User: The target is V-set and transmembrane domain-containing protein 1 from Caniformia: MLTEFLSLLCLGLSLGFEDEKKNETLPKPSFSALSSLVVGYRGNVTLRCQSHFQNVTFMLGKLQDSRYRQEQRSTGHKAEFLLTHLEPKDAGMYFCAYKTMVSQEWSGESEYLQLKVRDVHDGHGAMEGKN

The starting binder is a nanobody: QVQLQESGGGLVQAGGSLRLSCTYSGQTGNIVRVGWFRQAPGKERETVATISRFLGTAQYADAVKGRFTISRDNAKDTVYLEMNSLKPEDTAVYYCASLGLLSASTSEINWGQGTQVTVSS

This is the structural model for those sequences.
């Protein structure tokens, strides 16, 4: 019948002792902007986080603001974070990570992306054609 | 600037345990990762364990997996290294270091002064 099931139990390929030696950190996601990381006053940017696994929870974090967090559950390999009405205070270094449904631990952090947002006073480059 | 201060080193018998602490201060907002490194006499400095500041994800050198545990307490700006089942080969000066990002392409590393760990047989 299911002698294979009993064989697995007997082998107890207690794969745990080999697993104890492997890297316990999930691979970091890839992280990119779908548009320029230099945006005008009250502009928008979409940041994309991609993982090796499907059905994960993605997070977006910000350096120097440990309470900043956005989360998105995804059935696929990616999440896209739309940041809108950006002001100079929203500038900074952003990163993402993911957590699988199986693990309670976050992956490694992505590469950091530096978002720059022009002041209304200095932001003429993005707004000059639209006055 | 970031300043790091280690403590908790000492002399211990093989099989024993120690806990190292590293407190960091100053301009800590750019720190993304903190870690423990060690240098034995006549050897190059090597990574022991690192932990990410925000998510607490840890990485370990193969030689210490299962014996050492890195953790952090962000409320105290402190990182710990719990060292168990110590071996004479673990004898070294242990350094705490922080990795900070100044920009997308520029980083800095700040080092503590080190704490001696000596494991006698």
């Amino acid at each position: 019948m299911l002698t294979e099931f009993l064989s697995l139990l007997c082998l107890g390929l207690s794969l745990g002792f080999e697993d104890e030696k492997k890297n316990e950190t999930l691979p970091k996601p890839s992280f990119s902007a779908l548009s320029s990381l230099v945006v005008g006053y009250r502009g928008n940017v979409t940041l994309r986080c991609q993982s090796h696994f499907q059905n994960v929870t993605f997070m977006l974090g910000k350096l120097q603001d440990s309470r900043y967090r956005q989360e998105q559950r995804s059935t696929g390999h990616k999440a896209e974070f739309l940041l809108t009405h950006l002001e100079p205070k929203d500038a900074g270094m952003y990163f993402c990570a993911y957590k699988t449904m199986v693990s309670q631990e976050w992956s490694g952090e992505s590469e950091y992306l530096q978002l720059k947002v022009r002041d209304v006073h200095d932001g003429h480059g993005a707004m000059e054609g639209k006055n | 600037q970031v300043q790091l201060q280690e403590s908790g080193g000492g002399l211990v018998q093989a099989g024993g345990s120690l806990r190292l602490s590293c407190t960091y201060s100053g301009q800590t907002g750019n720190i993304v990762r903190v870690g423990w490194f060690r240098q034995a006499p006549g050897k190059e400095r090597e990574t022991v364990a690192t932990i990410s500041r925000f998510l607490g994800t840890a990485q370990y050198a193969d030689a210490v997996k299962g014996r050492f545990t890195i953790s952090r307490d962000n409320a105290k700006d402190t990182v710990y290294l719990e060292m168990n089942s110590l071996k004479p080969e673990d004898t070294a000066v242990y350094y705490c270091a922080s990795l900070g990002l100044l920009s997308a392409s520029t980083s800095e590393i700040n080092w503590g002064q080190g704490t001696q760990v000596t494991v006698s047989s």

How does it sit on the target?

Model: All structures and binding outcomes here are computed predictions, not laboratory measurements. Numbering is sequential along each chain.

In CDR1, N30 hydrogen-bonds to target Q64, and V32 rests against target L63 and Y112. In CDR2, S52 hydrogen-bonds to target E109, F54 lies against target L63, S66 and F95, and L55 meets target M59, F95, W106 and E109. In CDR3, L101 leans on target Y112, and the A104 backbone hydrogen-bonds to target Q114.

Each variant changes the nanobody and is compared with the template, meaning the best design so far.

User: A58 in CDR2 has no lasting target contact. What's the likely effect of A58S?

Model: Likely no real change in binding, so the template stays. The pose shifts, but serine makes no lasting contact either.

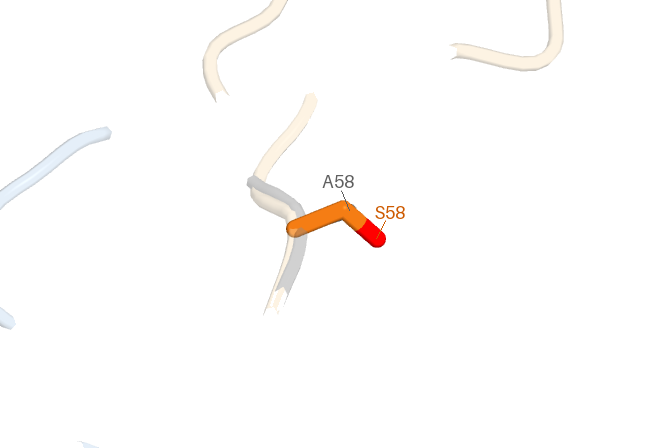
A58S, with the old binder laid onto the new pose and no target residue close enough to draw; close-ups show old side chains gray, new ones orange and target residues blue. Dashes in these pictures mark polar contacts in a single prediction; a bond that most other predictions lack is treated as absent in the text.

User: L99 in CDR3 also lacks a stable contact. Is L99K an improvement or a regression?

Model: A predicted improvement, and it becomes the template. K99 lies against F17 in a target helix. Lysine's long carbon chain can cover an aromatic ring while its charge stays in water, which may explain the gain.

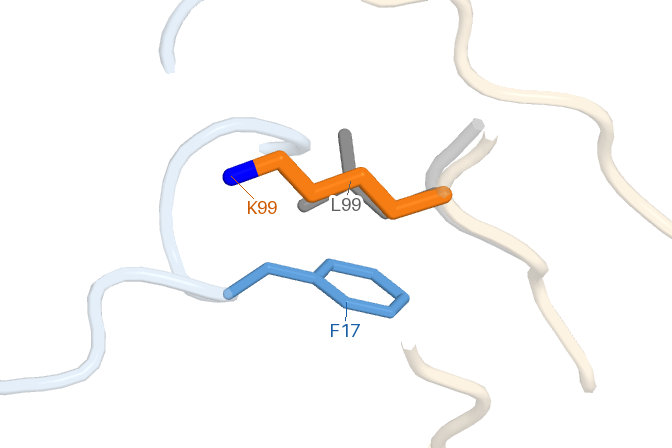
L99K near target F17, with the old binder laid onto the new pose.

User: V34 in CDR1 only grazes target F17. Is V34M a tighter or a looser binder?

Model: Neither; predicted affinity matches the template, which stays. Methionine is longer but still only grazes the ring.

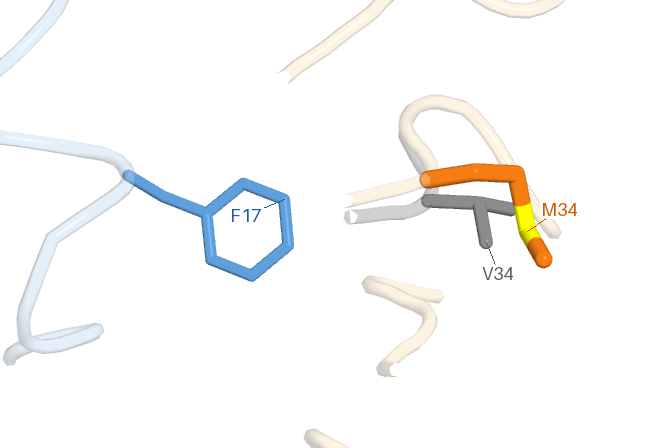
V34M beside target F17.

User: G35 in CDR1 brushes target F17, and I109 in CDR3 rests on target S14. What do G35D and I109F do together?

Model: Likely a large loss in binding, so both are dropped. No reliable pose emerges. Aspartate may put a charge in a cramped spot, or phenylalanine may crowd the helix, but the two effects can't be separated.

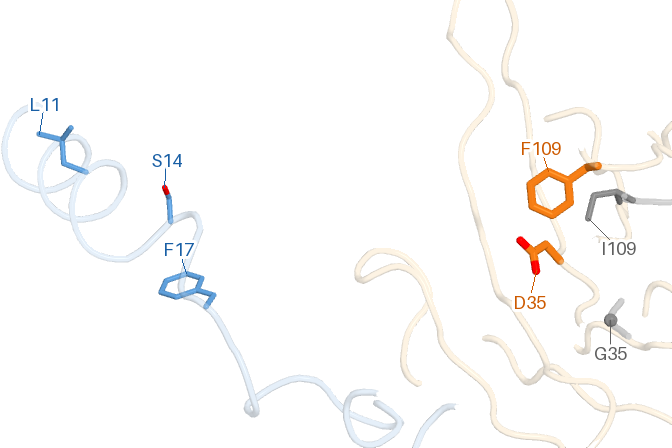
G35D and I109F with target L11, S14 and F17.

User: A97 in CDR3 sits against target F17. Does A97W improve on the template or fall behind?

Model: Neither; it is predicted to perform on par and isn't kept. The pose shifts, W97 finds no stable contact, and binder R33, F37 and K99 all lose F17. The contacts don't explain why this costs so little.

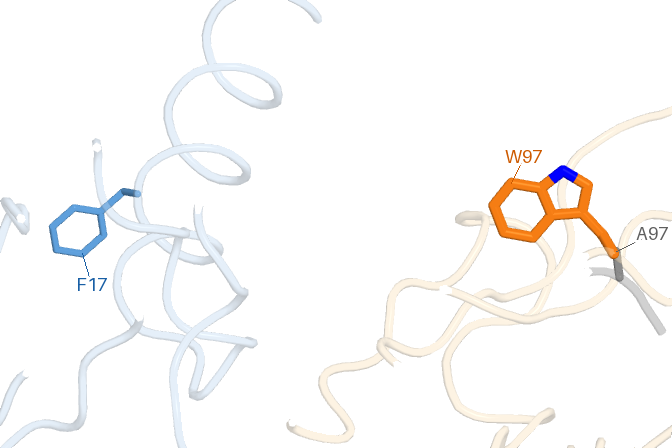
A97W and target F17.

User: Back at V34, with its light touch on target F17, does V34Y bind more tightly or more loosely?

Model: Predicted affinity is about the same, so the template stays. Tyrosine also just skims F17, and a new hydrogen bond from the binder's L55 backbone to target E109 brings no clear benefit.

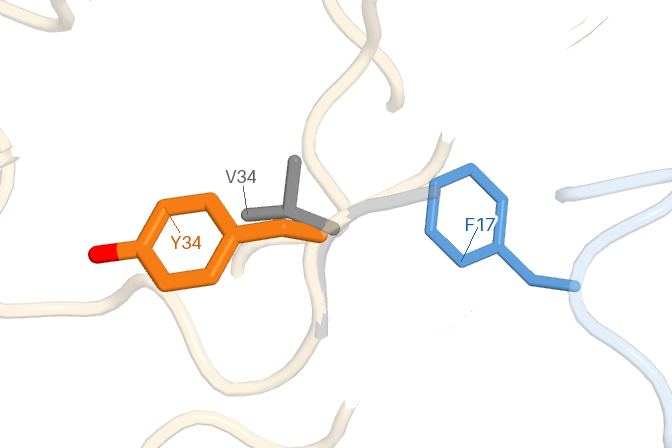
V34Y next to target F17.

User: G29 in CDR1 brushes target L63 and Q64, while S52 hydrogen-bonds to target E109. What's the likely effect of G29P with S52D?

Model: Likely a large loss in binding, and neither is kept. The variant has no dependable pose. Aspartate could repel E109, and proline could block a backbone shape that glycine allows; either or both may be responsible.

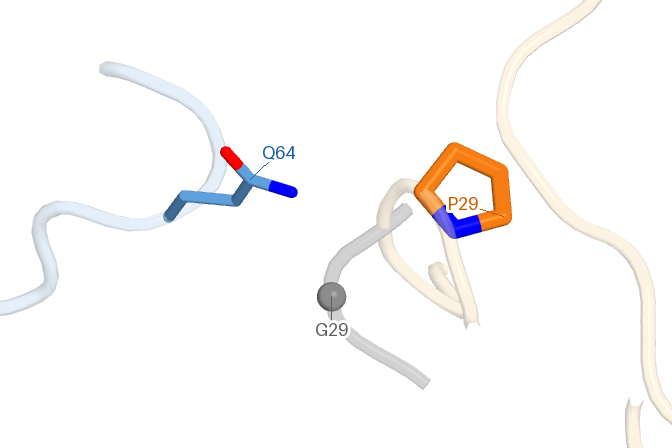
G29P near target Q64, with the variant laid onto the earlier design's pose.

User: V34 grazes target F17, and A104 now only skims target M93, Y112 and Q114. Is V34L with A104P an improvement or a regression?

Model: A predicted improvement, and both changes enter the template. L34 still barely reaches F17, whereas P104 settles against all three of its neighbors. Proline's ring adds nonpolar surface and may stiffen CDR3, making it the likelier contributor, though neither change is tested alone.

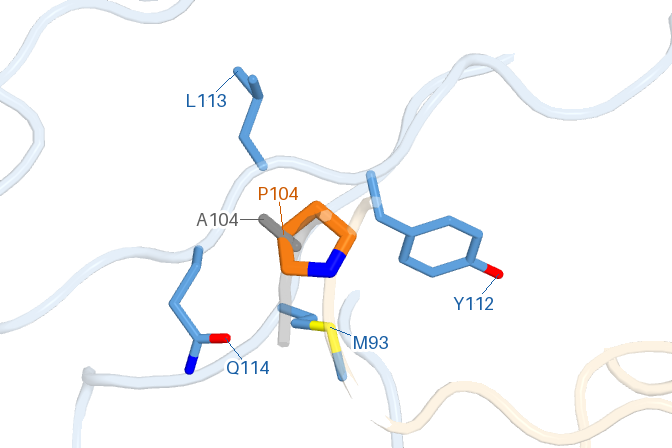
A104P with target M93, Y112, L113 and Q114.

User: Next door, S105 has no lasting target contact. Is S105G tighter or looser?

Model: Looser in the prediction, so serine stays. G105 makes no stable contact either, but binder P104 loses its packing against target Y112. Glycine's flexibility may unsettle the loop.

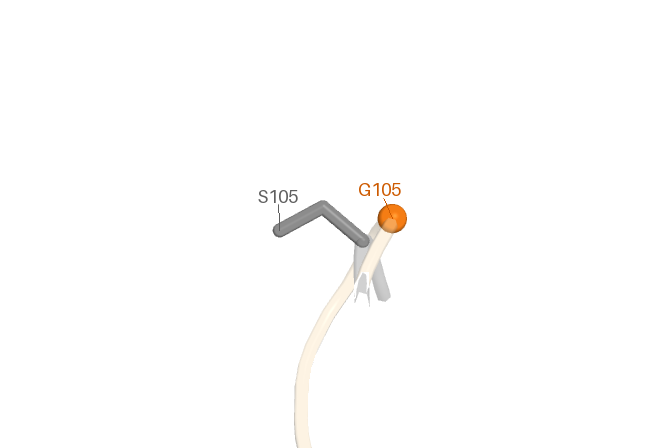
S105G, with no target residue close enough to draw.

User: N30 hydrogen-bonds to target Q64, and L102 in CDR3 has no stable contact. What happens with N30S and L102I?

Model: Likely a loss in binding, so the template stays. S30 merely brushes target L63 and Q64, and I102 grazes target M93. Serine may be too short to keep the hydrogen bond, although the isoleucine could share the blame.

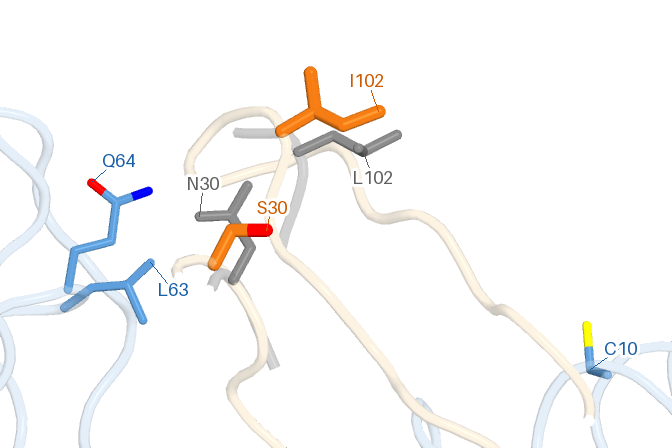
N30S and L102I with target C10, L63 and Q64.

User: L55 nestles among target M59, F95, W106 and E109. Is L55R a step forward or back?

Model: A large predicted regression, and it is discarded. No convincing pose remains. Although arginine could in principle pair with E109, the site is mostly hydrophobic and probably can't accommodate a long, charged side chain.

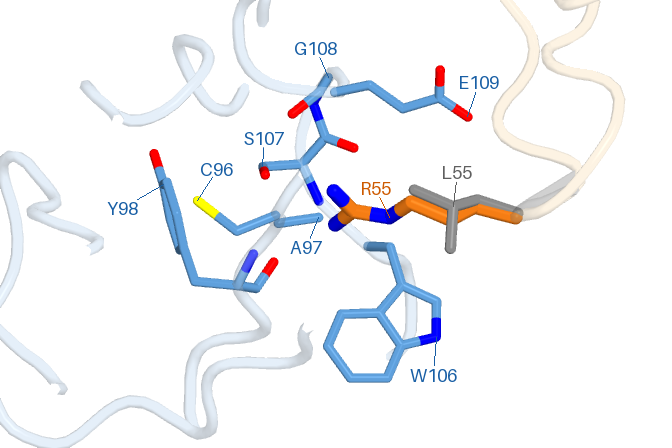
L55R near target A97, W106 and E109, with the variant laid onto the earlier design's pose.

User: S52 hydrogen-bonds to target E109, and K99 lies on target F17. Is S52E with K99D tighter or looser?

Model: Predicted to be far looser, so neither is kept. Again there is no reliable pose. Glutamate may repel E109, while aspartate lacks lysine's long chain for covering F17. Both variants with an acid at 52 fare badly, but each carries another change.

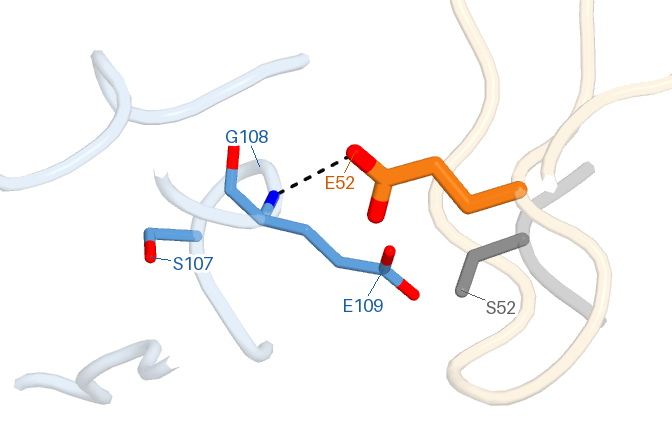
S52E with target S107, G108 and E109.

User: F54 lies against target L63, S66 and F95. What's the likely effect of F54D?

Model: Likely a loss in binding, so the template stays. Of those three, D54 keeps only F95, while binder L101 loses target M93 and P104 loses target Y112. The binder's G29 backbone gains a hydrogen bond to target Q64, and R33 gains a salt bridge to target E109. These apparently can't make up for the lost nonpolar packing.

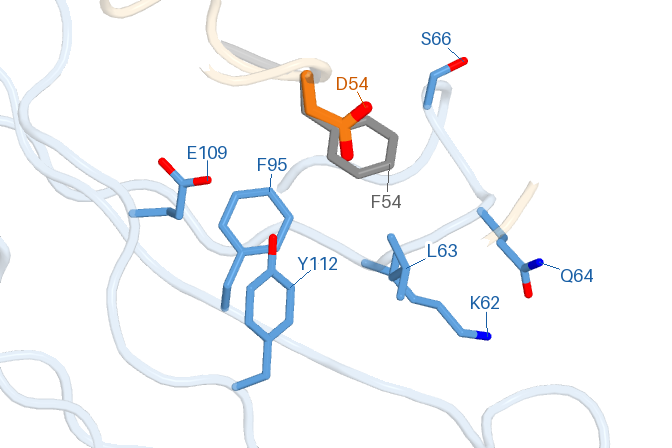
F54D with target L63, S66, F95 and E109.

User: With F54 on those same three residues, is F54I an improvement or a regression?

Model: A predicted improvement, giving a new template. I54 keeps target L63, S66 and F95, and binder R53 gains a hydrogen bond to the L63 backbone. Isoleucine is hydrophobic, unlike aspartate, and smaller than phenylalanine, which may let CDR2 fit more closely.

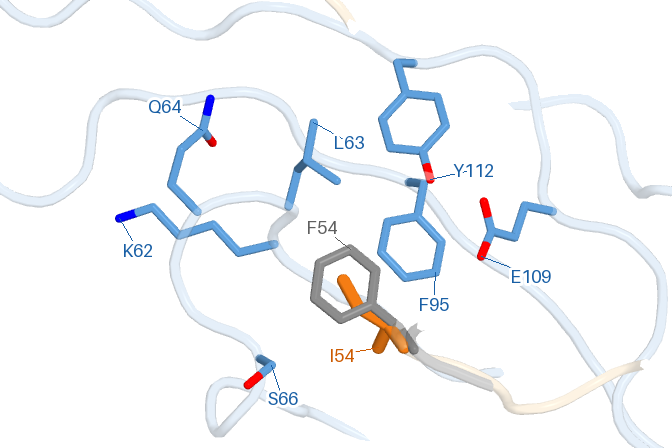
F54I with target L63, S66 and F95.

User: L55 still meets target M59, F95, W106 and E109. Is L55V tighter or looser?

Model: Neither; predicted affinity matches the template, so leucine stays. V55 loses M59 but holds the other three, and binder S52 loses its hydrogen bond to E109. A smaller hydrophobic residue seems sufficient, and that bond appears dispensable here.

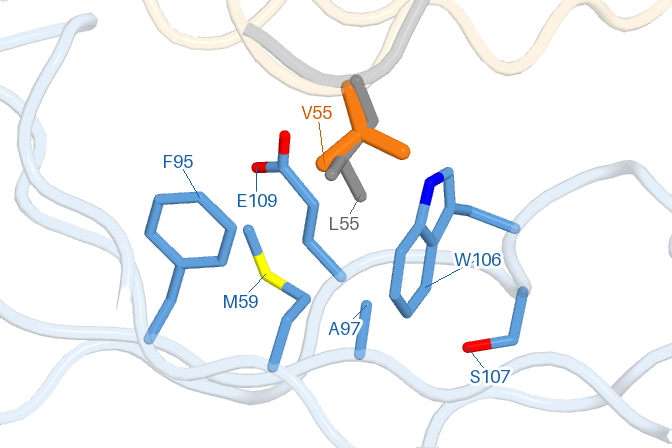
L55V with target M59, F95, W106 and E109.

User: L34 skims target F17, and L55 fills that mostly hydrophobic site. What do L34P and L55R do together?

Model: Likely a large loss in binding, and both are dropped. No dependable pose is found. L55R alone does the same in an earlier template, so it could account for this. Proline might also distort the strand around position 34, but its share is unknown.

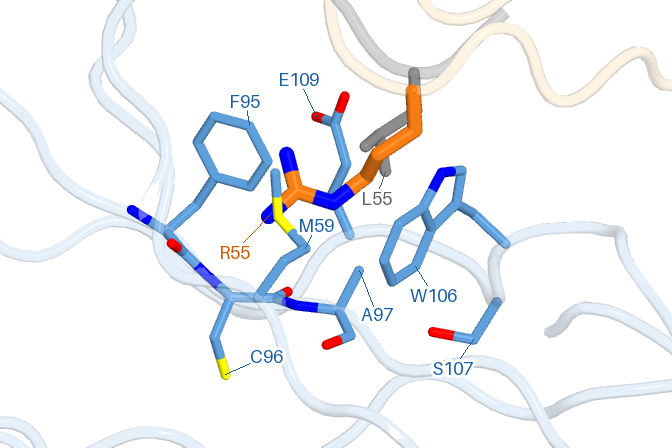
L55R near target M59, F95, W106 and E109, with the variant laid onto the earlier design's pose.

User: Which design is best overall?

Model: The one carrying V34L, F54I, L99K and A104P. It is predicted to bind far better than the start, with moderate confidence in the modelled interface. Its sequence is: QVQLQESGGGLVQAGGSLRLSCTYSGQTGNIVRLGWFRQAPGKERETVATISRILGTAQYADAVKGRFTISRDNAKDTVYLEMNSLKPEDTAVYYCASKGLLSPSTSEINWGQGTQVTVSS

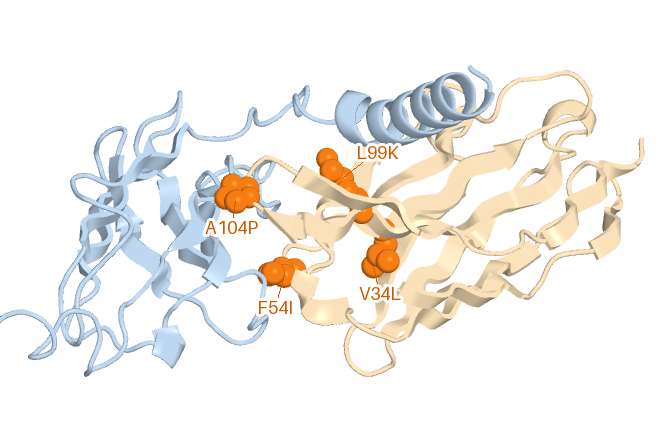
The whole final complex, with the target pale blue, the binder pale orange and the side chains that differ from the start as orange spheres.

User: What does this target want from a binder?

Model: The predictions favor hydrophobic side chains on the target surface around L63, F95 and W106: isoleucine at binder position 54, and leucine or valine at 55. Binder V32, L101 and P104 extend that cover across target Y112, M93 and Q114. Around it, N30, R53 and T57 supply hydrogen bonds, and the predictions favor keeping N30 and a small, neutral residue at 52.

The target's helical stretch offers a second patch. Binder R33, F37, T50, A97, K99 and I109 surround target F17, R33 forms a salt bridge with target E20, and W111 rests on target L13. Lysine is favored over leucine at 99, though the A97W variant holds level despite losing several F17 contacts. Position 34 tolerates several sizes of side chain.

The predictions argue against aspartate at 54, arginine at 55 and glycine at 105. Less certainly, since they appear only in paired changes, they disfavor acids at 35, 52 and 99, proline at 29 and phenylalanine at 109.